Tuning a minibinder against histidinol-phosphatase

The surface in question, on a histidinol-phosphatase from Eubacteriales, is made largely of loops. They offer exposed backbone for hydrogen bonds and small nonpolar patches of proline and methionine, with charged side chains nearby. A helical minibinder of 94 residues is modelled across them. Every structure here is computed, and every effect on binding is a judgement from a prediction of the interface, not a measurement.

Target sequence: MKQGMADYHLHTTVSPDGMNTMEELCDAALEKGLEELAFTDHFEIYTPGFQGSKYSPLGKFTIPYLKQYRERFEQCQKEYGEKITLKSGIELGQPHLDPAFSQEVLRVMDFDFVLGSMHKVDDIDFSERDYTCEQNEALCRMNLENLYRLADEGDFDCLAHLDLIKRYAARQGQRVSLLDYPAELEVILKRLIERGKGIEINTSGVRQGMGEPIPAFEILSLYRKLGGEILTIGSDAHKAADLGADFDIACQMAKEAGFSALARYVRRRVSFCDL

Starting binder: SKEEVKENLEKLKELPEEDRKKMEEIMKELKEEYKAGKFKDFDQLKKSFLEKHDDKFGEDYKDGQKKLLADLLNYLEENKKEGDLESFFDLFDN

A model of the two together, with the target as the first chain:
Amino acid sequence: MKQGMADYHLHTTVSPDGMNTMEELCDAALEKGLEELAFTDHFEIYTPGFQGSKYSPLGKFTIPYLKQYRERFEQCQKEYGEKITLKSGIELGQPHLDPAFSQEVLRVMDFDFVLGSMHKVDDIDFSERDYTCEQNEALCRMNLENLYRLADEGDFDCLAHLDLIKRYAARQGQRVSLLDYPAELEVILKRLIERGKGIEINTSGVRQGMGEPIPAFEILSLYRKLGGEILTIGSDAHKAADLGADFDIACQMAKEAGFSALARYVRRRVSFCDL
Amino acid sequence: SKEEVKENLEKLKELPEEDRKKMEEIMKELKEEYKAGKFKDFDQLKKSFLEKHDDKFGEDYKDGQKKLLADLLNYLEENKKEGDLESFFDLFDN
């Protein structure tokens, strides 16, 4: 792994499924030579009035949960802030579904970096959907419509793992690719650029059998071709062992797409570090 | 809430037989480790559950199921007088 990298997508024990404390992740980052971490624990937004289902339970995403994140981050910053650069972040799922509540969430603290993401369509998690020849096109179109709304009105800095749906379809033996919808992708990417939003290279695709980081190279290349300049790299680590994983691959992917710098954030303001 | 947790638990009992057997094995192993005193705190217990789930199902499979059960563990820890970990370990026995 190249020294001096930043990991802008990772999960701590604050998240339901994170395995390591912020402090354990700081120790792992220092050992691996990472310069900077953004702690981007989960926060999922649902359609107002949604009460959960067997296919999409609500989880514990509330203001008190986020205040626990804030307290943990402040403590970790006191202990490790002189040793490694730490950024307060959040992976904010589906913020376009409830803009008012999303704003309440983002006011809990002065976040440095906000990932916008899609983990659900119609409040059902991608991991819980059935992927079939009859349903796949409709799912892709709903995903693309929601991605556009997110790009058009969502309050976030970078769009996470844009074509994530492909991972869960593949687990059911189905090929689903948003690349089959190039006009829709172009409109989404143009809207992100118009609003000053970046995209993420998410290295989990390498270790999870997708053959490359997420999104697909063709999507990353299109974003750059359309004039997009804002790019972050994240491991999506849920355990310390995955922190910073495959960043050499992600850096090469970024260079091949035509990027010369990666984005860093302080209080939602972007700056750039040379690749 | 307690009612939301109960409703979600009933939905998990409808798993395919193969998945149910995997969950029974996970819970048995977790219970044995817990009774043997292997976990110094709740974070270690939750980490062990997450690792065992990944081992039996794969890191990339059944993420919703994994997250739901992790949420249940967090709920039980926060509300100790309303439930206990024995309920979690025995979830798939009956």
């Amino acid at each position: 792994m190249k020294q001096g990298m930043a990991d802008y997508h990772l999960h701590t024990t604050v998240s339901p499924d994170g395995m390591n404390t912020m402090e354990e992740l700081c120790d792992a980052a220092l050992e691996k030579g990472l310069e900077e971490l953004a702690f981007t624990d989960h926060f999922e937004i649902y359609t107002p009035g949604f009460q959960g289902s067997k296919y999409s339970p609500l989880g514990k995403f509330t203001i008190p949960y986020l205040k626990q994140y804030r307290e943990r981050f402040e403590q970790c910053q006191k202990e490790y802030g002189e040793k490694i650069t730490l950024k307060s972040g959040i992976e904010l799922g589906q913020p376009h579904l409830d803009p008012a509540f999303s704003q309440e969430v983002l006011r809990v603290m002065d976040f440095d970096f906000v990932l916008g993401s899609m983990h659900k369509v119609d409040d059902i998690d991608f991991s819980e959907r059935d992927y079939t020849c009859e349903q796949n096109e409709a799912l892709c179109r709903m995903n693309l419509e929601n991605l556009y709304r997110l790009a058009d009105e969502g309050d976030f800095d970078c769009l996470a793992h844009l074509d994530l749906i492909k991972r869960y379809a593949a687990r059911q033996g189905q090929r689903v690719s948003l690349l089959d919808y190039p006009a829709e992708l172009e409109v989404i990417l143009k809207r992100l650029i118009e609003r000053g939003k970046g995209i993420e290279i998410n290295t989990s695709g390498v270790r999870q059998g997708m053959g490359e980081p997420i999104p697909a190279f063709e999507i990353l290349s299109l974003y750059r071709k359309l004039g997009g300049e804002i790019l972050t790299i994240g491991s999506d680590a849920h355990k310390a062992a995955d922190l910073g994983a495959d960043f050499d691959i992600a850096c090469q992917m970024a260079k091949e797409a035509g990027f010369s710098a990666l984005a860093r954030y302080v209080r939602r303001r972007v700056s750039f570090c040379d690749l | 809430s307690k009612e939301e947790v109960k409703e979600n638990l009933e939905k998990l009992k409808e798993l395919p037989e193969e998945d149910r057997k995997k969950m029974e094995e996970i819970m048995k192993e977790l219970k044995e480790e817990y009774k043997a005193g292997k976990f110094k705190d709740f974070d270690q217990l939750k980490k062990s559950f997450l690792e065992k789930h990944d081992d039996k199902f794969g890191e990339d499979y059944k993420d919703g199921q994994k997250k739901l059960l992790a949420d249940l563990l967090n709920y039980l820890e926060e509300n100790k007088k309303e439930g206990d970990l024995e309920s979690f370990f025995d979830l798939f026995d009956n």

At the start, the binder's third helix lies along one target loop. Its K46 hydrogen bonds to the backbone of target T13, S15 and P16, while K47, L50 and E51 gather around target M19. The fourth helix reaches target P16 and P57, the first helix touches target K54, and the loop after the third helix meets target R171 and K239. Each trial modifies the best design so far, called the working design, and is compared with it. All replacements are in the binder.

Trial 1 makes the replacement Y61W, which is expected to help. The tyrosine, in the loop after the third helix, rested against target R171, whereas the larger tryptophan only grazes it. Elsewhere, binder V5 comes into contact with target L58. The local contacts do not explain the gain, but W61 enters the working design.

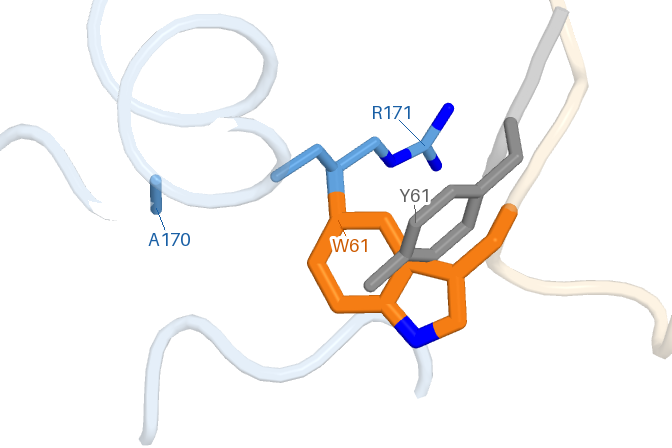
Y61W beside target A170 and R171, with the old side chain in gray, the new one in orange and target residues in blue. Only one of the repeated predictions is pictured each time, with dashes for its possible hydrogen bonds; the text goes by what most predictions agree on, which may be fewer bonds.

Trial 2 combines S1E, K46M and D60E, and the variant is predicted to bind far worse. It cannot be placed reliably on the target, so there are no new contacts to read. Beforehand, S1 had no lasting contact, D60 met target R171 and Q208, and K46 bonded to the target backbone. Methionine lacks the amino group that lets lysine donate hydrogen bonds to backbone carbonyls. That makes K46M the likeliest cause, although it is not tested alone.

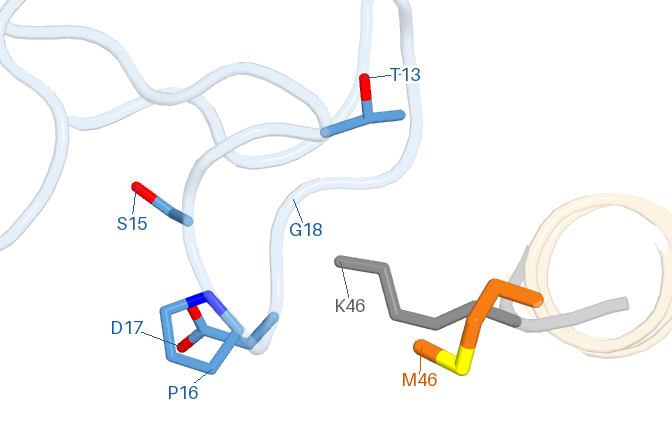
K46M laid onto the earlier design's pose, with target T13, S15, P16, D17 and G18.

Trial 3 brings in K46E, L50M and E78N, and the modelled interaction gets much weaker. Again no trustworthy arrangement of the complex emerges. In the working design, L50 lies against target D17 and M19, and E78, in the fourth helix, has no regular partner. Glutamate at position 46 would put negative charge near backbone oxygens and target D17. Both collapses involve losing K46, which suggests, without proving, that this lysine is an anchor.

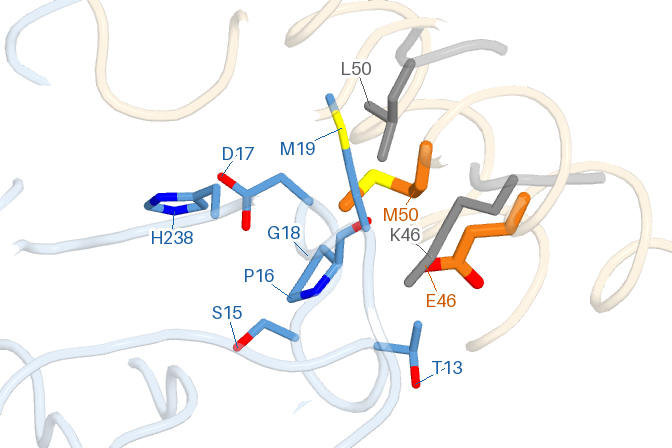
K46E and L50M laid onto the earlier design's pose, near target T13, S15, P16, D17 and M19.

With N8V, M27F, D60G and E78M in trial 4, the modelled interface improves. N8, in the first helix, only brushed target S56, P57 and L58, but valine settles against P57, a sensible pairing of nonpolar surfaces. G60 gives up the aspartate's contact with target Q208 yet keeps the hydrogen bond to target R171, which needs only the binder's backbone. Positions 27 and 78 make no consistent contact before or after. Binder D71 also gains target K60, while V5 leaves target L58. All four replacements are kept, and the credit cannot be divided among them.

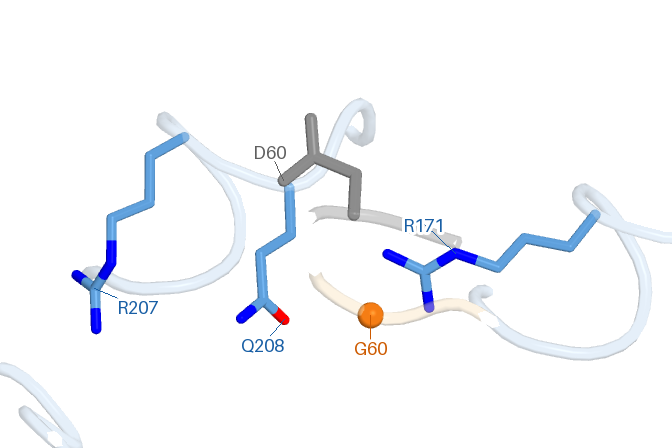
D60G with target R171, R207 and Q208.

Trial 5 introduces H53Y, A70G and K81E, a set predicted to bind better. Only A70, in the fourth helix, was in steady contact, leaning on target P16, and glycine hardly reaches that proline. Removing the methyl group may let the helix sit differently, though the other replacements could matter too. Binder E59 gains a salt bridge to target K239 and the backbone of Q65 bonds to target E128, while K46 loses its hydrogen bond to target P16. The working design takes all three.

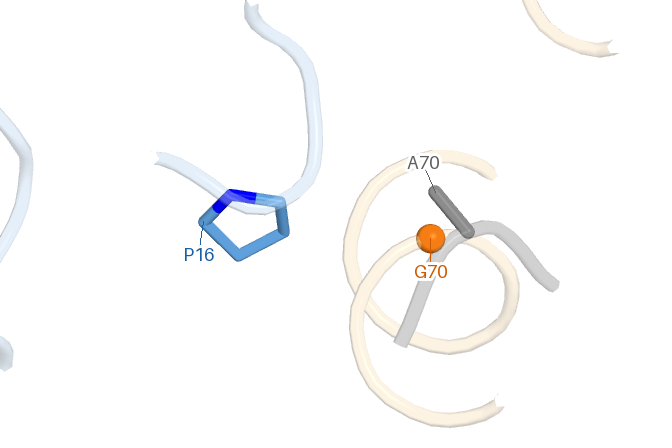
A70G next to target P16.

In trial 6, F39L, L69V and L73I together are expected to help. Position 39 is in a loop, the others are in the fourth helix, and none holds a target contact with either side chain. Even so, E4, E7 and K11 of the binder's first helix now close around target P57, while binder D63 and G64 lose their links to target R167, Y168 and S127. Altered packing within the binder may shift how its helices meet the target. These replacements are carried forward.

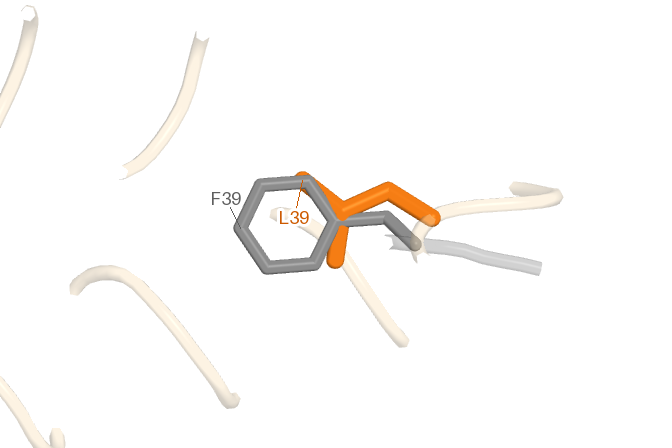
F39L, with no target residue close enough to be drawn.

Trial 7 applies W61Y, and the modelled interaction gets stronger. By now the tryptophan rests on target R171, and the restored tyrosine has no stable contact. Binder D63 forms a salt bridge with that arginine and N74 meets target P16, although K67 loses its salt bridge to target D125. Tyrosine stays. Since opposite replacements were each favored in turn, the preference at position 61 probably depends on the rest of the binder.

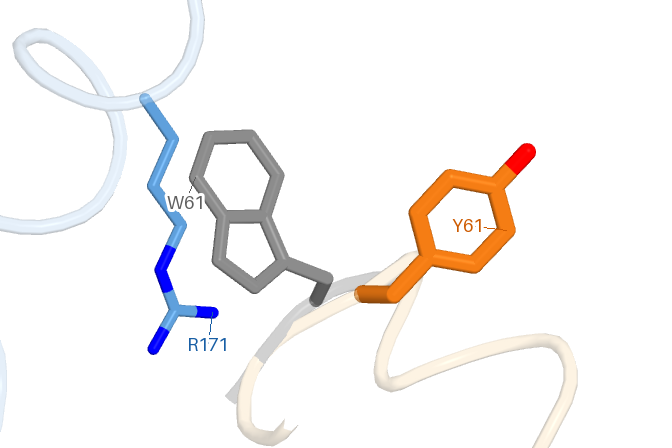
W61Y beside target R171.

Trial 8 tests E7A, D43S and L50M, and the modelled interface deteriorates. Alanine at position 7 still touches target P57. In the third helix, serine keeps the hydrogen bond that D43 made to target T13, but, being shorter and neutral, loses the contact with target T21 and the salt bridge to target R72. M50 retains target D17 and M19 but not G18. Binder D71, N74 and E77 also shed contacts. The lost charge pair is one plausible cause among several, and the working design is unchanged.

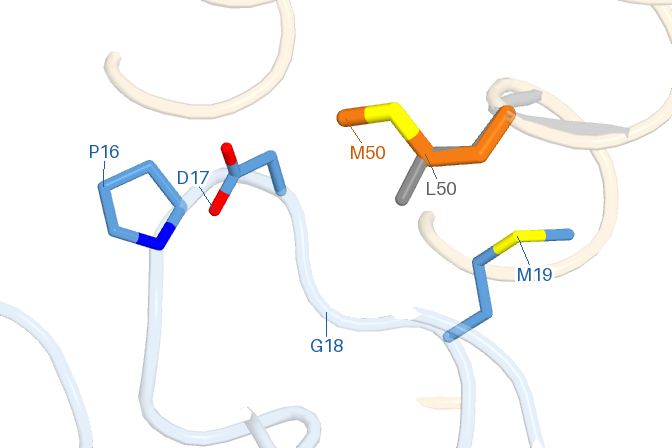
L50M with target P16, D17, G18 and M19.

G64F, in trial 9, leaves predicted binding about the same. The glycine, early in the fourth helix, only skirted target Y55, S127 and E128. Phenylalanine lies against S127 and E128 and bonds to S127 through its backbone, but binder N74 comes away from target P16. The gain and loss may cancel, and G64 remains.

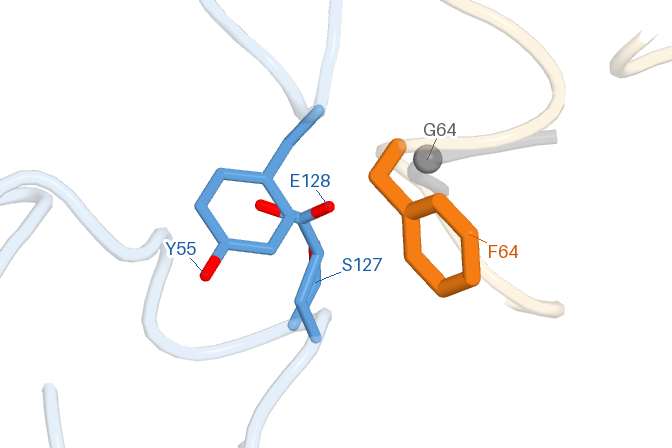
G64F with target Y55, S127 and E128.

Trial 10 reverses a charge with E51K, and the modelled interaction holds roughly level. The third-helix glutamate lay against target M19, which lysine scarcely meets, while binder K47 picks up a salt bridge with target E24. The charge at position 51 seems to matter little, and the replacement is not adopted.

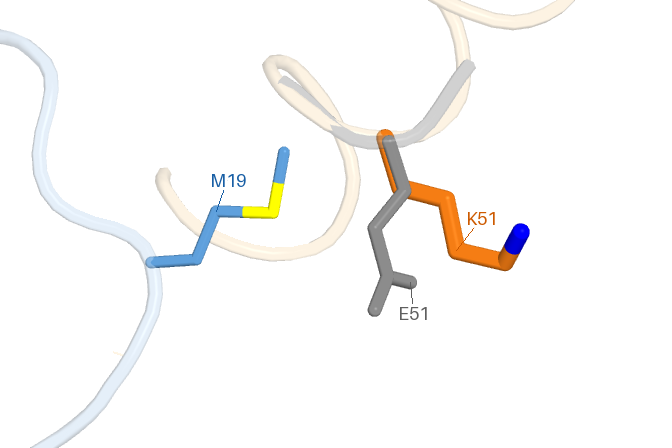
E51K beside target M19.

Trial 11 makes G70V, which is expected to hurt. Valine presses on target P16 where glycine barely reached it, and binder K46 and V5 gain contacts too. However, L50 loses target G18, E51 loses target M19, and G60 loses its backbone bond to target R171. A branched side chain here may prop the binder away from other parts of the site, a reading that also fits the earlier gain with the set containing A70G. Glycine is retained.

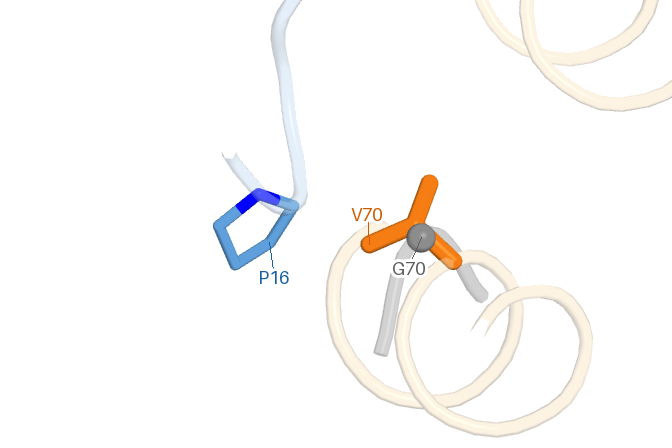
G70V next to target P16.

Trial 12 joins E4R, V8I and L68I, and the result is predicted to bind worse. E4 lay across target P57 and L58 and paired with target K60. Arginine, sharing that lysine's charge, keeps only a faint touch on L58. I8 holds target L58 but not P57, and I68 loses the leucine's marginal contacts with target Y55 and P57. Binder E7 and K11 leave P57 as well, so the first helix appears to slip off the proline. The charge reversal is a reasonable suspect but is not isolated. None of the three is kept.

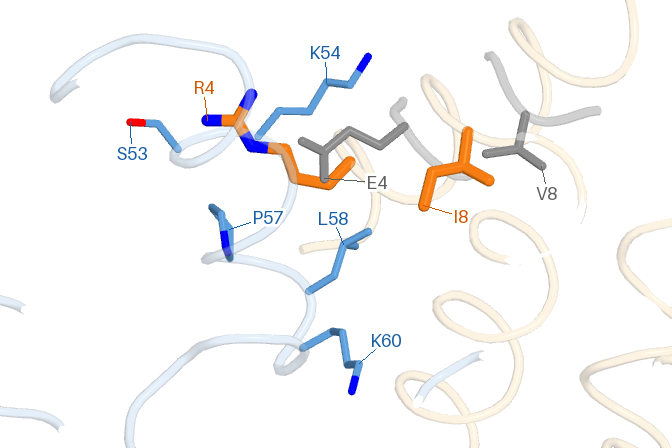
E4R and V8I with target S53, K54, P57, L58 and K60.

With K11H in trial 13, the modelled interaction gets weaker. The first-helix lysine donated a hydrogen bond to the backbone of target K54 while lying on P57. Histidine touches both residues but makes no such bond, perhaps because it is too short. Binder D71 also loses its hydrogen bond to target S56, and new contacts from L68 to target Y55 and P57 apparently do not compensate. K11 stays.

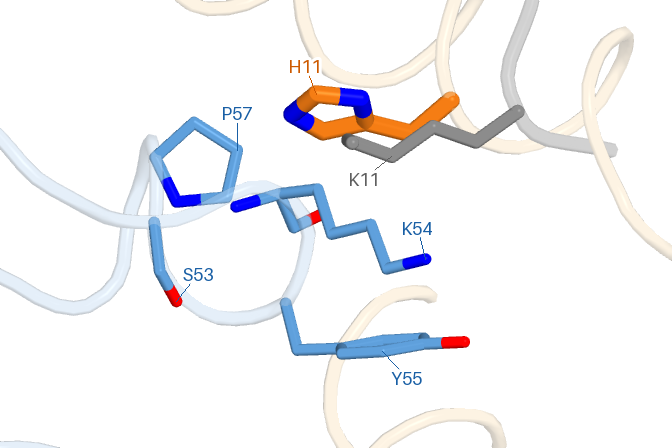
K11H with target S53, K54, Y55 and P57.

Trial 14 combines S1A, D71N, Y75H and E77K, and the modelled interface deteriorates. S1 had only a glancing contact to lose, but the fourth helix gives up much more. D71 bonded to target S56 and touched L58 and G59, whereas asparagine meets target P16 instead. Y75 covered target L58, and E77 bonded to target Q68 and paired with R72. Neither successor holds a contact, and lysine is a poor match for that arginine. Binder D43 loses its bridge to target R72 too. Any of these losses could contribute, and the set is dropped.

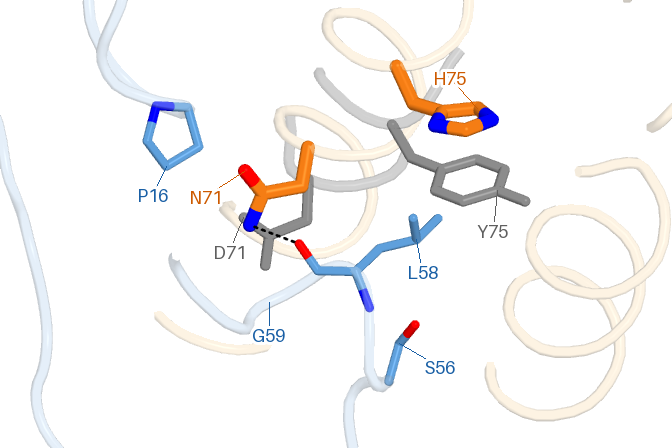
D71N and Y75H with target P16, S56, L58 and G59.

The best design overall is the one from trial 7, which is predicted to bind far better than the start and has a confidently modelled interface. It carries N8V, M27F, F39L, H53Y, D60G, L69V, A70G, L73I, E78M and K81E.

Final binder: SKEEVKEVLEKLKELPEEDRKKMEEIFKELKEEYKAGKLKDFDQLKKSFLEKYDDKFGEGYKDGQKKLVGDLINYLEMNKEEGDLESFFDLFDN

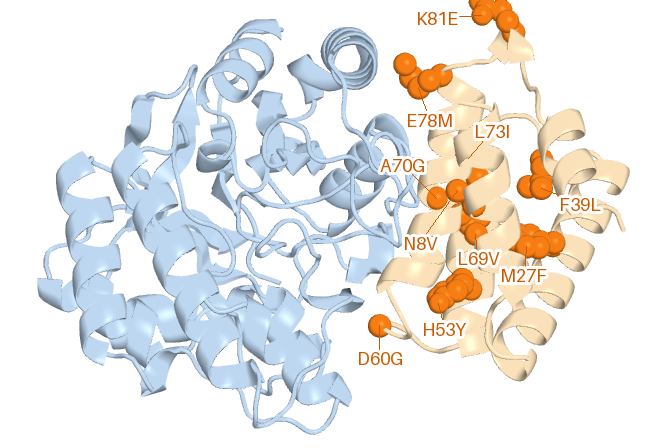
The final complex, with the target in pale blue, the binder in pale orange and side chains that differ from the start as orange spheres.

Against this target, the predictions favor a binder that grips two loops. On the target loop from T13 to M19, they favor lysine at binder position 46 to bond with the backbone, aspartate at 43 to reach target T13 and nearby R72, and leucine at 50 for nonpolar contact. Around target P57 and L58, they favor nonpolar surface from binder V8, L72 and Y75, with K11 and D71 supplying hydrogen bonds and an acidic E4 facing target K60. At the edges, binder E77, D63 and E59 pair with target R72, R171 and K239 respectively, and M78 lies on target P64, Y65 and Q68. Apart from K11, these preferences rest on grouped replacements or on modelled contacts alone.

The predictions argue against valine in place of glycine at binder position 70, histidine at 11 and, less directly, positive charge at 4 or 77. Extra bulk at 64 brings no expected benefit. Above all, they favor leaving K46 in place, since both variants that lack it are predicted to bind far worse.